# Substitutions in a minibinder against a STAS/SEC14 domain protein

The binder covers a surface of the STAS/SEC14 domain-containing protein from *Adhaeribacter radiodurans* that comprises several strands, their neighboring loops and a helix near the C-terminus. It is a 65-residue minibinder that meets this surface with two helices. All structures and binding outcomes here are predicted, and none is measured.

Target sequence: MMVYESDCFELEYLPEYCLLVVRWMGILEIEELVLMIRKIVEVVDKYKIENILLDATYVEASKSLTAIKTGPVLEYFTAPWPLPTIKKIARVTSGHDPYDEAITQQYQTLLQFKASNIEFRNFKHHYEAMFWLIDKIK

Starting binder: MKKITKKELLKLLENEDEKMKKDYRKAIKAGGSRSEIRRRARQYRRQFRLQLKILKMDDDEEVDV

Each candidate is made from, and compared with, the best binder so far, called the working design. Substitutions are always in the binder.

## 1. Positions 38 and 51

With p.Arg38Lys and p.Gln51Asn, computed binding is essentially unchanged, and neither is kept. Lysine preserves the salt bridge to target Asp7, so either positive side chain seems adequate. Asn51 hydrogen-bonds to target His126, whereas glutamine reached the Tyr127 backbone.

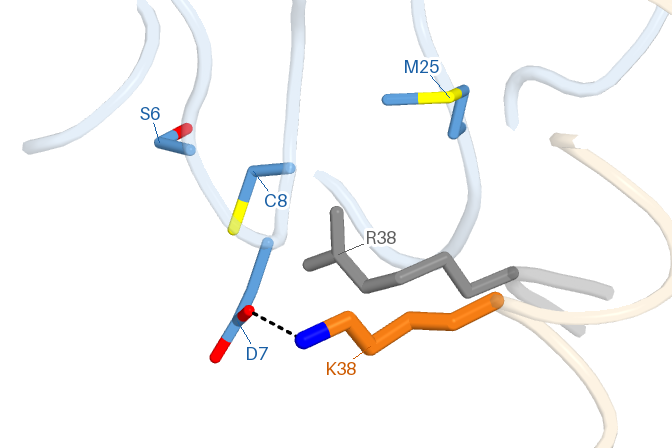
Binder p.Arg38Lys near target Asp7, with the old side chain gray, the new one orange and target residues blue. Only one of the repeated predictions is pictured each time, with dashes for its possible hydrogen bonds; only those that persist from model to model count as bonds in the text.

## 2. Positions 10 and 18

The calculation is indifferent to p.Leu10Phe with p.Glu18Phe, so the working design stands. Phe10 extends the packing on target Tyr127 to Phe131, while position 18 loses its hydrogen bond and packing with target His125. Gain and loss may cancel.

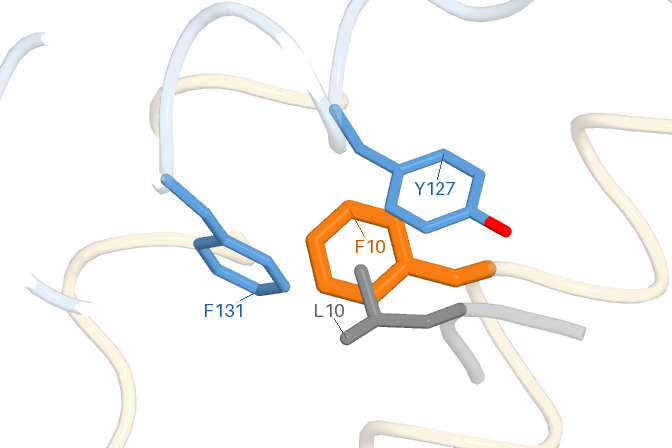
Binder p.Leu10Phe beside target Tyr127 and Phe131.

## 3. Positions 25 and 56

Combining p.Arg25Gln and p.Lys56Phe leaves computed binding level, and both are set aside. Gln25 stays against target His96, hydrogen-bonding there instead of to the Ser94 backbone. Phe56 trades a hydrogen bond to target Tyr17 for packing on Tyr17 and Ile134.

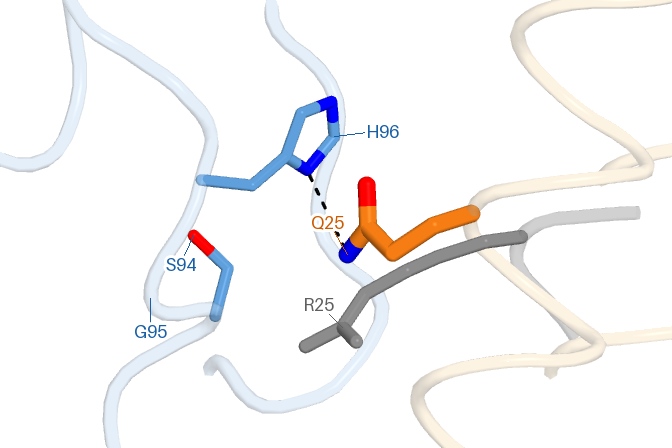
Binder p.Arg25Gln with target Ser94, Gly95 and His96.

## 4. Positions 48 and 52

The pair p.Phe48Met and p.Leu52Ile makes no appreciable computed difference and is dropped. Phe48 lies against target Val21, Leu53, His126 and Met130; methionine retains only His126. Ile52 adds target Leu14 and His126 to its Met130 contact, perhaps compensating.

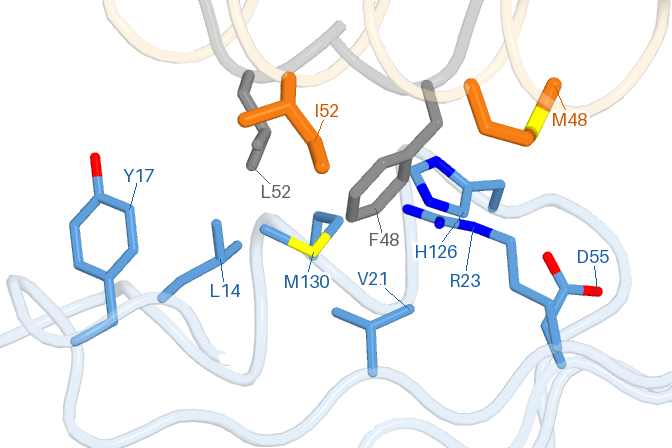
Binder p.Phe48Met and p.Leu52Ile among target Leu14, Val21, His126 and Met130.

## 5. Positions 14 and 18

After p.Glu14Thr and p.Glu18Ser, computed binding holds steady, and the starting binder remains the working design. Thr14 still touches target His125 but loses Tyr127, and Ser18 has no stable partner. The glutamates' hydrogen bonds appear dispensable, although a new salt bridge between binder Lys56 and target Glu16 could mask a cost.

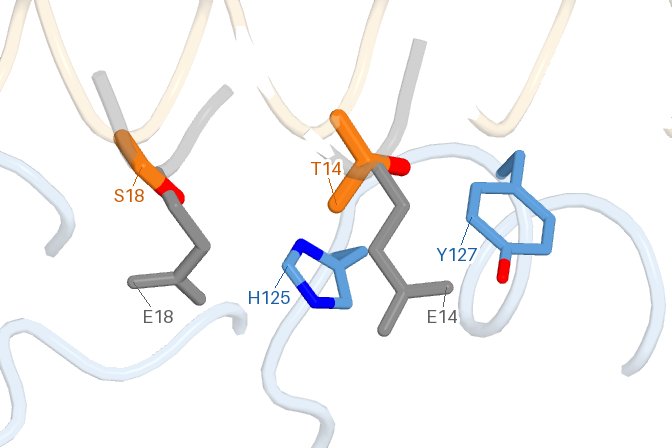
Binder p.Glu14Thr and p.Glu18Ser near target His125 and Tyr127.

## 6. Positions 41 and 48

Together, p.Ala41Trp and p.Phe48Leu are neither favored nor disfavored by the calculation, and neither is retained. Trp41 keeps target Met25, leaves Tyr58 and hydrogen-bonds to Glu10. Leu48 rests on target Arg23 and His126, giving up the hydrophobic contacts with Val21, Leu53 and Met130.

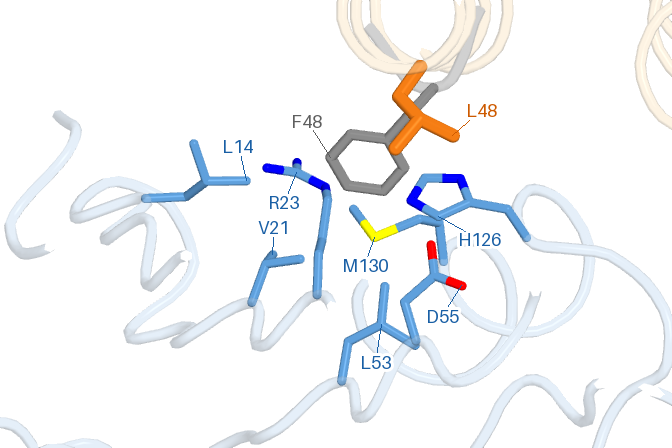
Binder p.Phe48Leu near target Val21, Arg23, Leu53, His126 and Met130.

## 7. Position 25

The substitution p.Arg25Phe is favored by the calculation and enters the working design. On the first helix, arginine touched target His96 and hydrogen-bonded to the Ser94 backbone. Phenylalanine packs against Tyr58, Val59 and His96, while binder Lys21 takes over the backbone bond. A ring plausibly fits between these loops better than a flexible, charged chain.

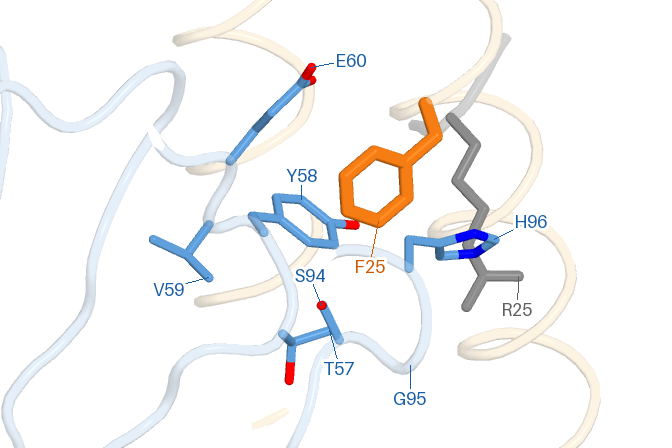
Binder p.Arg25Phe among target Tyr58, Val59, Ser94 and His96.

## 8. Positions 20 and 48

Computed binding goes down with p.Met20Trp and p.Phe48Trp, which are rejected. Met20 only grazed target Tyr58, whereas Phe48 was surrounded by target side chains. No reliable placement of the binder emerges, so crowding at position 48 is only a conjecture, and either tryptophan could be responsible.

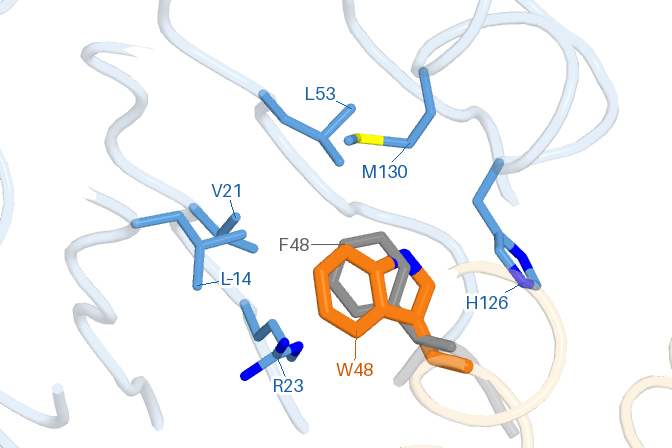
Binder p.Phe48Trp with target Val21, Leu53, His126 and Met130.

## 9. Position 51

The calculation disfavors p.Gln51Arg, so glutamine stays. Arginine keeps the hydrogen bond and packing with target His126, but binder Tyr44 loses its hold on that histidine. Candidates 4 and 6 tolerate the same loss, so the contacts do not fully explain the decline.

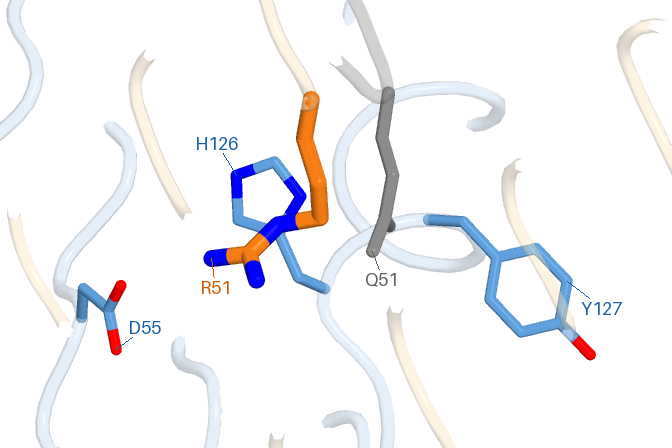
Binder p.Gln51Arg near target Asp55, His126 and Tyr127.

## 10. Positions 20 and 24

With p.Met20Arg and p.Tyr24Met, computed binding goes down, and both are discarded. Arg20 finds no lasting partner. Met24 still packs on target Tyr58 but lacks the hydroxyl that bonded to the Gly26 and Tyr58 backbones. Losing this anchor is a plausible cause, though it is not tested alone.

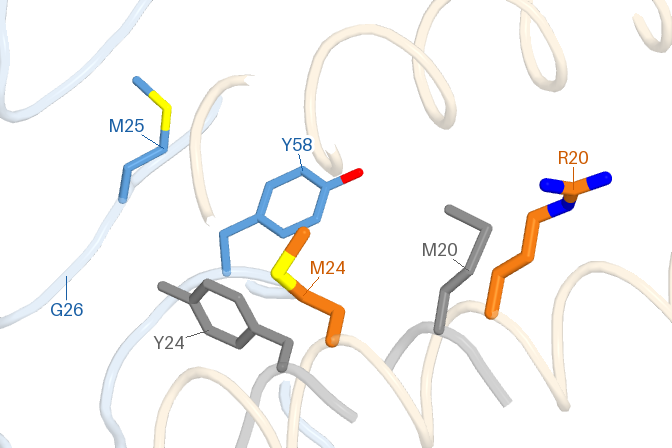
Binder p.Tyr24Met and p.Met20Arg beside target Met25, Gly26 and Tyr58.

## 11. Position 25

Computed binding stays about the same with p.Phe25Tyr, and phenylalanine is retained. Tyrosine preserves packing on target Tyr58 and His96 and adds hydrogen bonds to Ser94 and the Thr57 and Val59 backbones. The ring seems to matter most, perhaps because the new bonds merely repay the cost of taking a hydroxyl out of water.

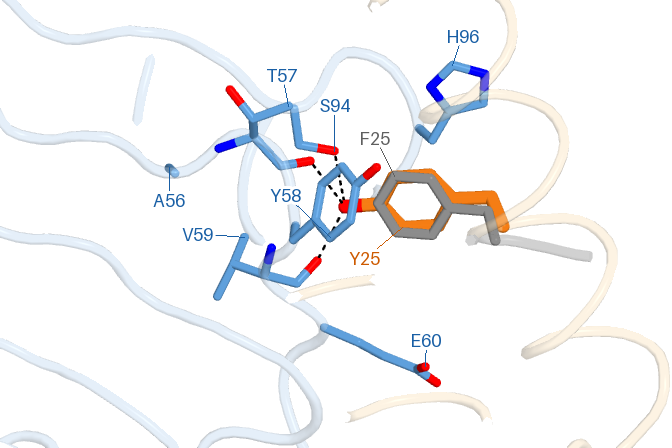
Binder p.Phe25Tyr among target Thr57, Tyr58, Val59, Ser94 and His96.

## 12. Positions 10 and 14

When p.Leu10Ala joins p.Glu14Met, computed binding goes up sharply, and both are carried forward. Ala10 touches target Tyr127, which Leu10 no longer held steadily. Met14 gives up glutamate's hydrogen bonds but packs on target His125, Tyr127 and Glu128. Removing a negative charge near Glu128 while keeping a long side chain may help, as may the smaller neighbor; their shares cannot be separated.

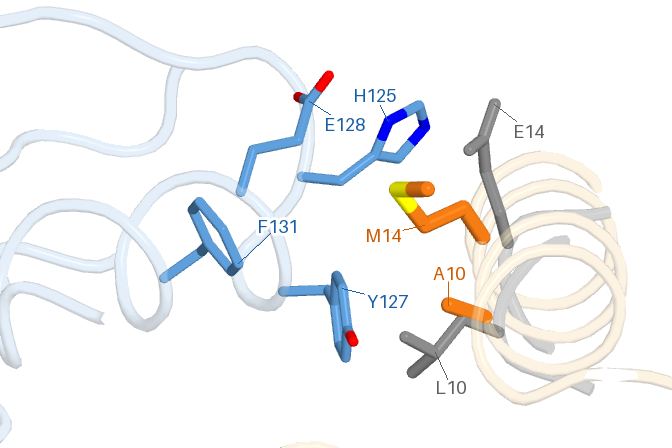
Binder p.Glu14Met and p.Leu10Ala against target His125, Tyr127, Glu128 and Phe131.

## 13. Positions 18 and 54

The combination of p.Glu18His and p.Ile54Pro is strongly disfavored by the calculation and is not adopted. His18 loses the bond to target His125, Pro54 loses a marginal contact with target Tyr127, and the binder shifts. Because candidates 2 and 5 tolerate the loss at position 18, proline distorting the second helix is the likelier explanation.

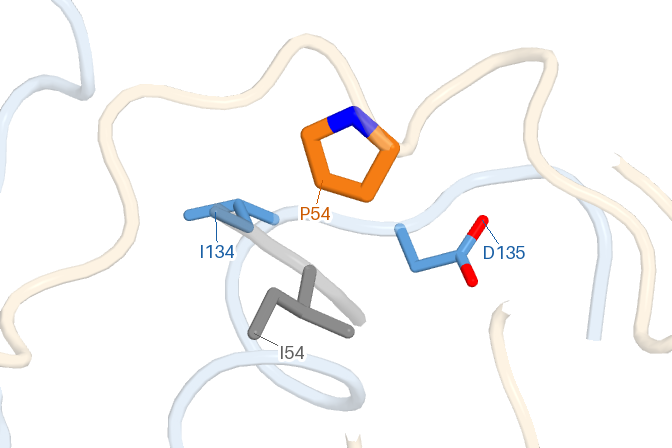
Binder p.Ile54Pro near target Ile134 and Asp135, with the old binder laid onto the new pose.

## 14. Positions 25 and 49

For p.Phe25Asn with p.Arg49Tyr, computed binding goes down steeply, leaving the working design as it is. Asn25 hydrogen-bonds to target His96 but forfeits the ring's packing on Tyr58 and His96, a likely cost. Tyr49 replaces a salt bridge to target Glu12 with a hydrogen bond and packing.

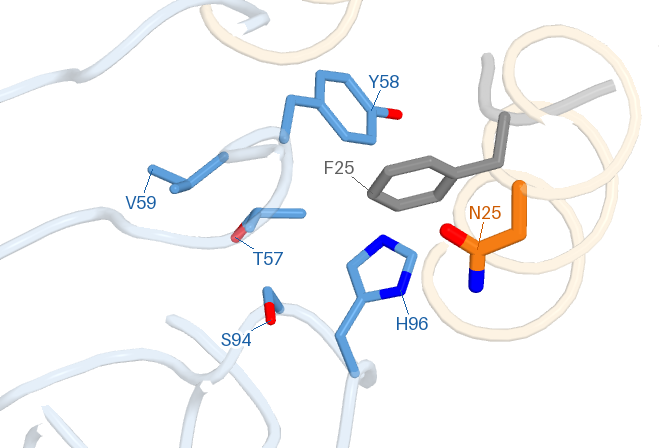
Binder p.Phe25Asn near target Tyr58, Ser94 and His96.

## 15. Positions 18 and 49

The calculation favors p.Glu18Asp with p.Arg49Tyr, and both join the working design. The shorter Asp18 keeps its hydrogen bond to target His125 and also packs against it. Tyr49 again bonds to and rests on target Glu12. Neither earns sole credit, but the result points to Asn25 as the main liability in candidate 14.

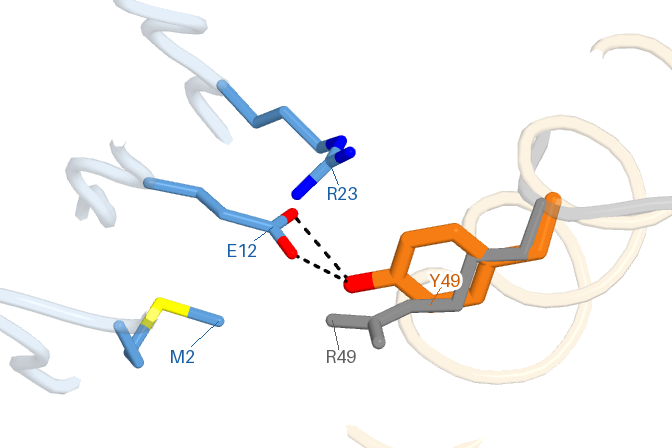
Binder p.Arg49Tyr with target Met2, Glu12 and Arg23.

## 16. Positions 17 and 45

Introducing p.Asp17Glu and p.Arg45Lys sends computed binding down, so neither is kept. Glu17 maintains hydrogen bonding to target His126 and adds contact with His125. Lys45 retains the salt bridge to target Glu10 but loses the one to Glu5 and the packing on Met2, while remaining near the positive Arg23. Arginine's broader charged group may span this site better.

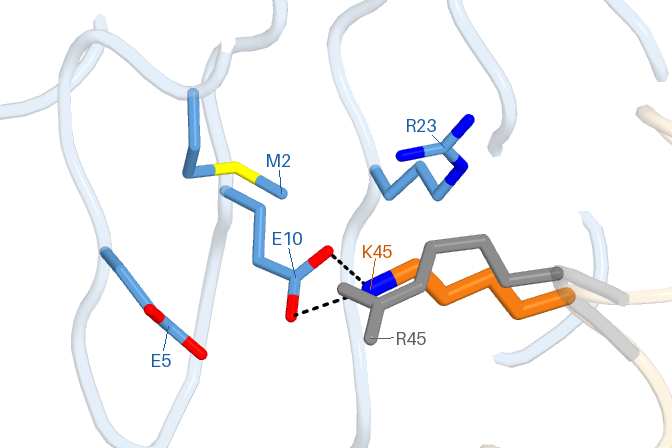
Binder p.Arg45Lys among target Met2, Glu5, Glu10 and Arg23.

## The final design

Candidate 15 is the best overall, carrying p.Leu10Ala, p.Glu14Met, p.Glu18Asp, p.Arg25Phe and p.Arg49Tyr. Its computed binding is far above that of the starting binder, and its interface is predicted with confidence.

Final binder: MKKITKKELAKLLMNEDDKMKKDYFKAIKAGGSRSEIRRRARQYRRQFYLQLKILKMDDDEEVDV

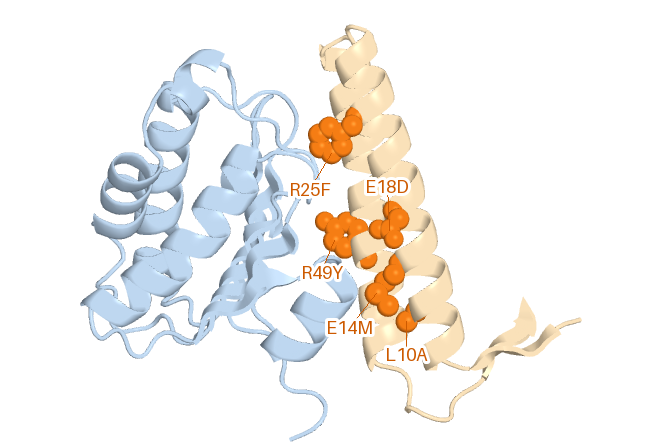
The final complex, with the target pale blue, the binder pale orange and side chains that differ from the start as orange spheres.

## What the target wants from a binder

On the binder's first helix, the predictions favor an aromatic ring at position 25 against target Tyr58 and His96, with Tyr24 bonded to the nearby backbone. They also favor small Ala10 paired with long, uncharged Met14 around target Tyr127.

On the second helix, the modelled interface rests on Tyr44 bonding to target Asp55, Thr57 and His126, Arg45 bridging target Glu5 and Glu10, and hydrophobic residues at 48, 52 and 55 around target Met130. Tyr49 at target Glu12 is favored together with Asp18 at target His125.

The predictions argue against arginine at binder position 51 and, from paired substitutions only, against proline at 54, asparagine at 25, methionine at 24, lysine at 45 and tryptophan at 20 or 48. Overall, they favor well-fitted packing at the target's loops and helix over simply adding hydrogen bonds.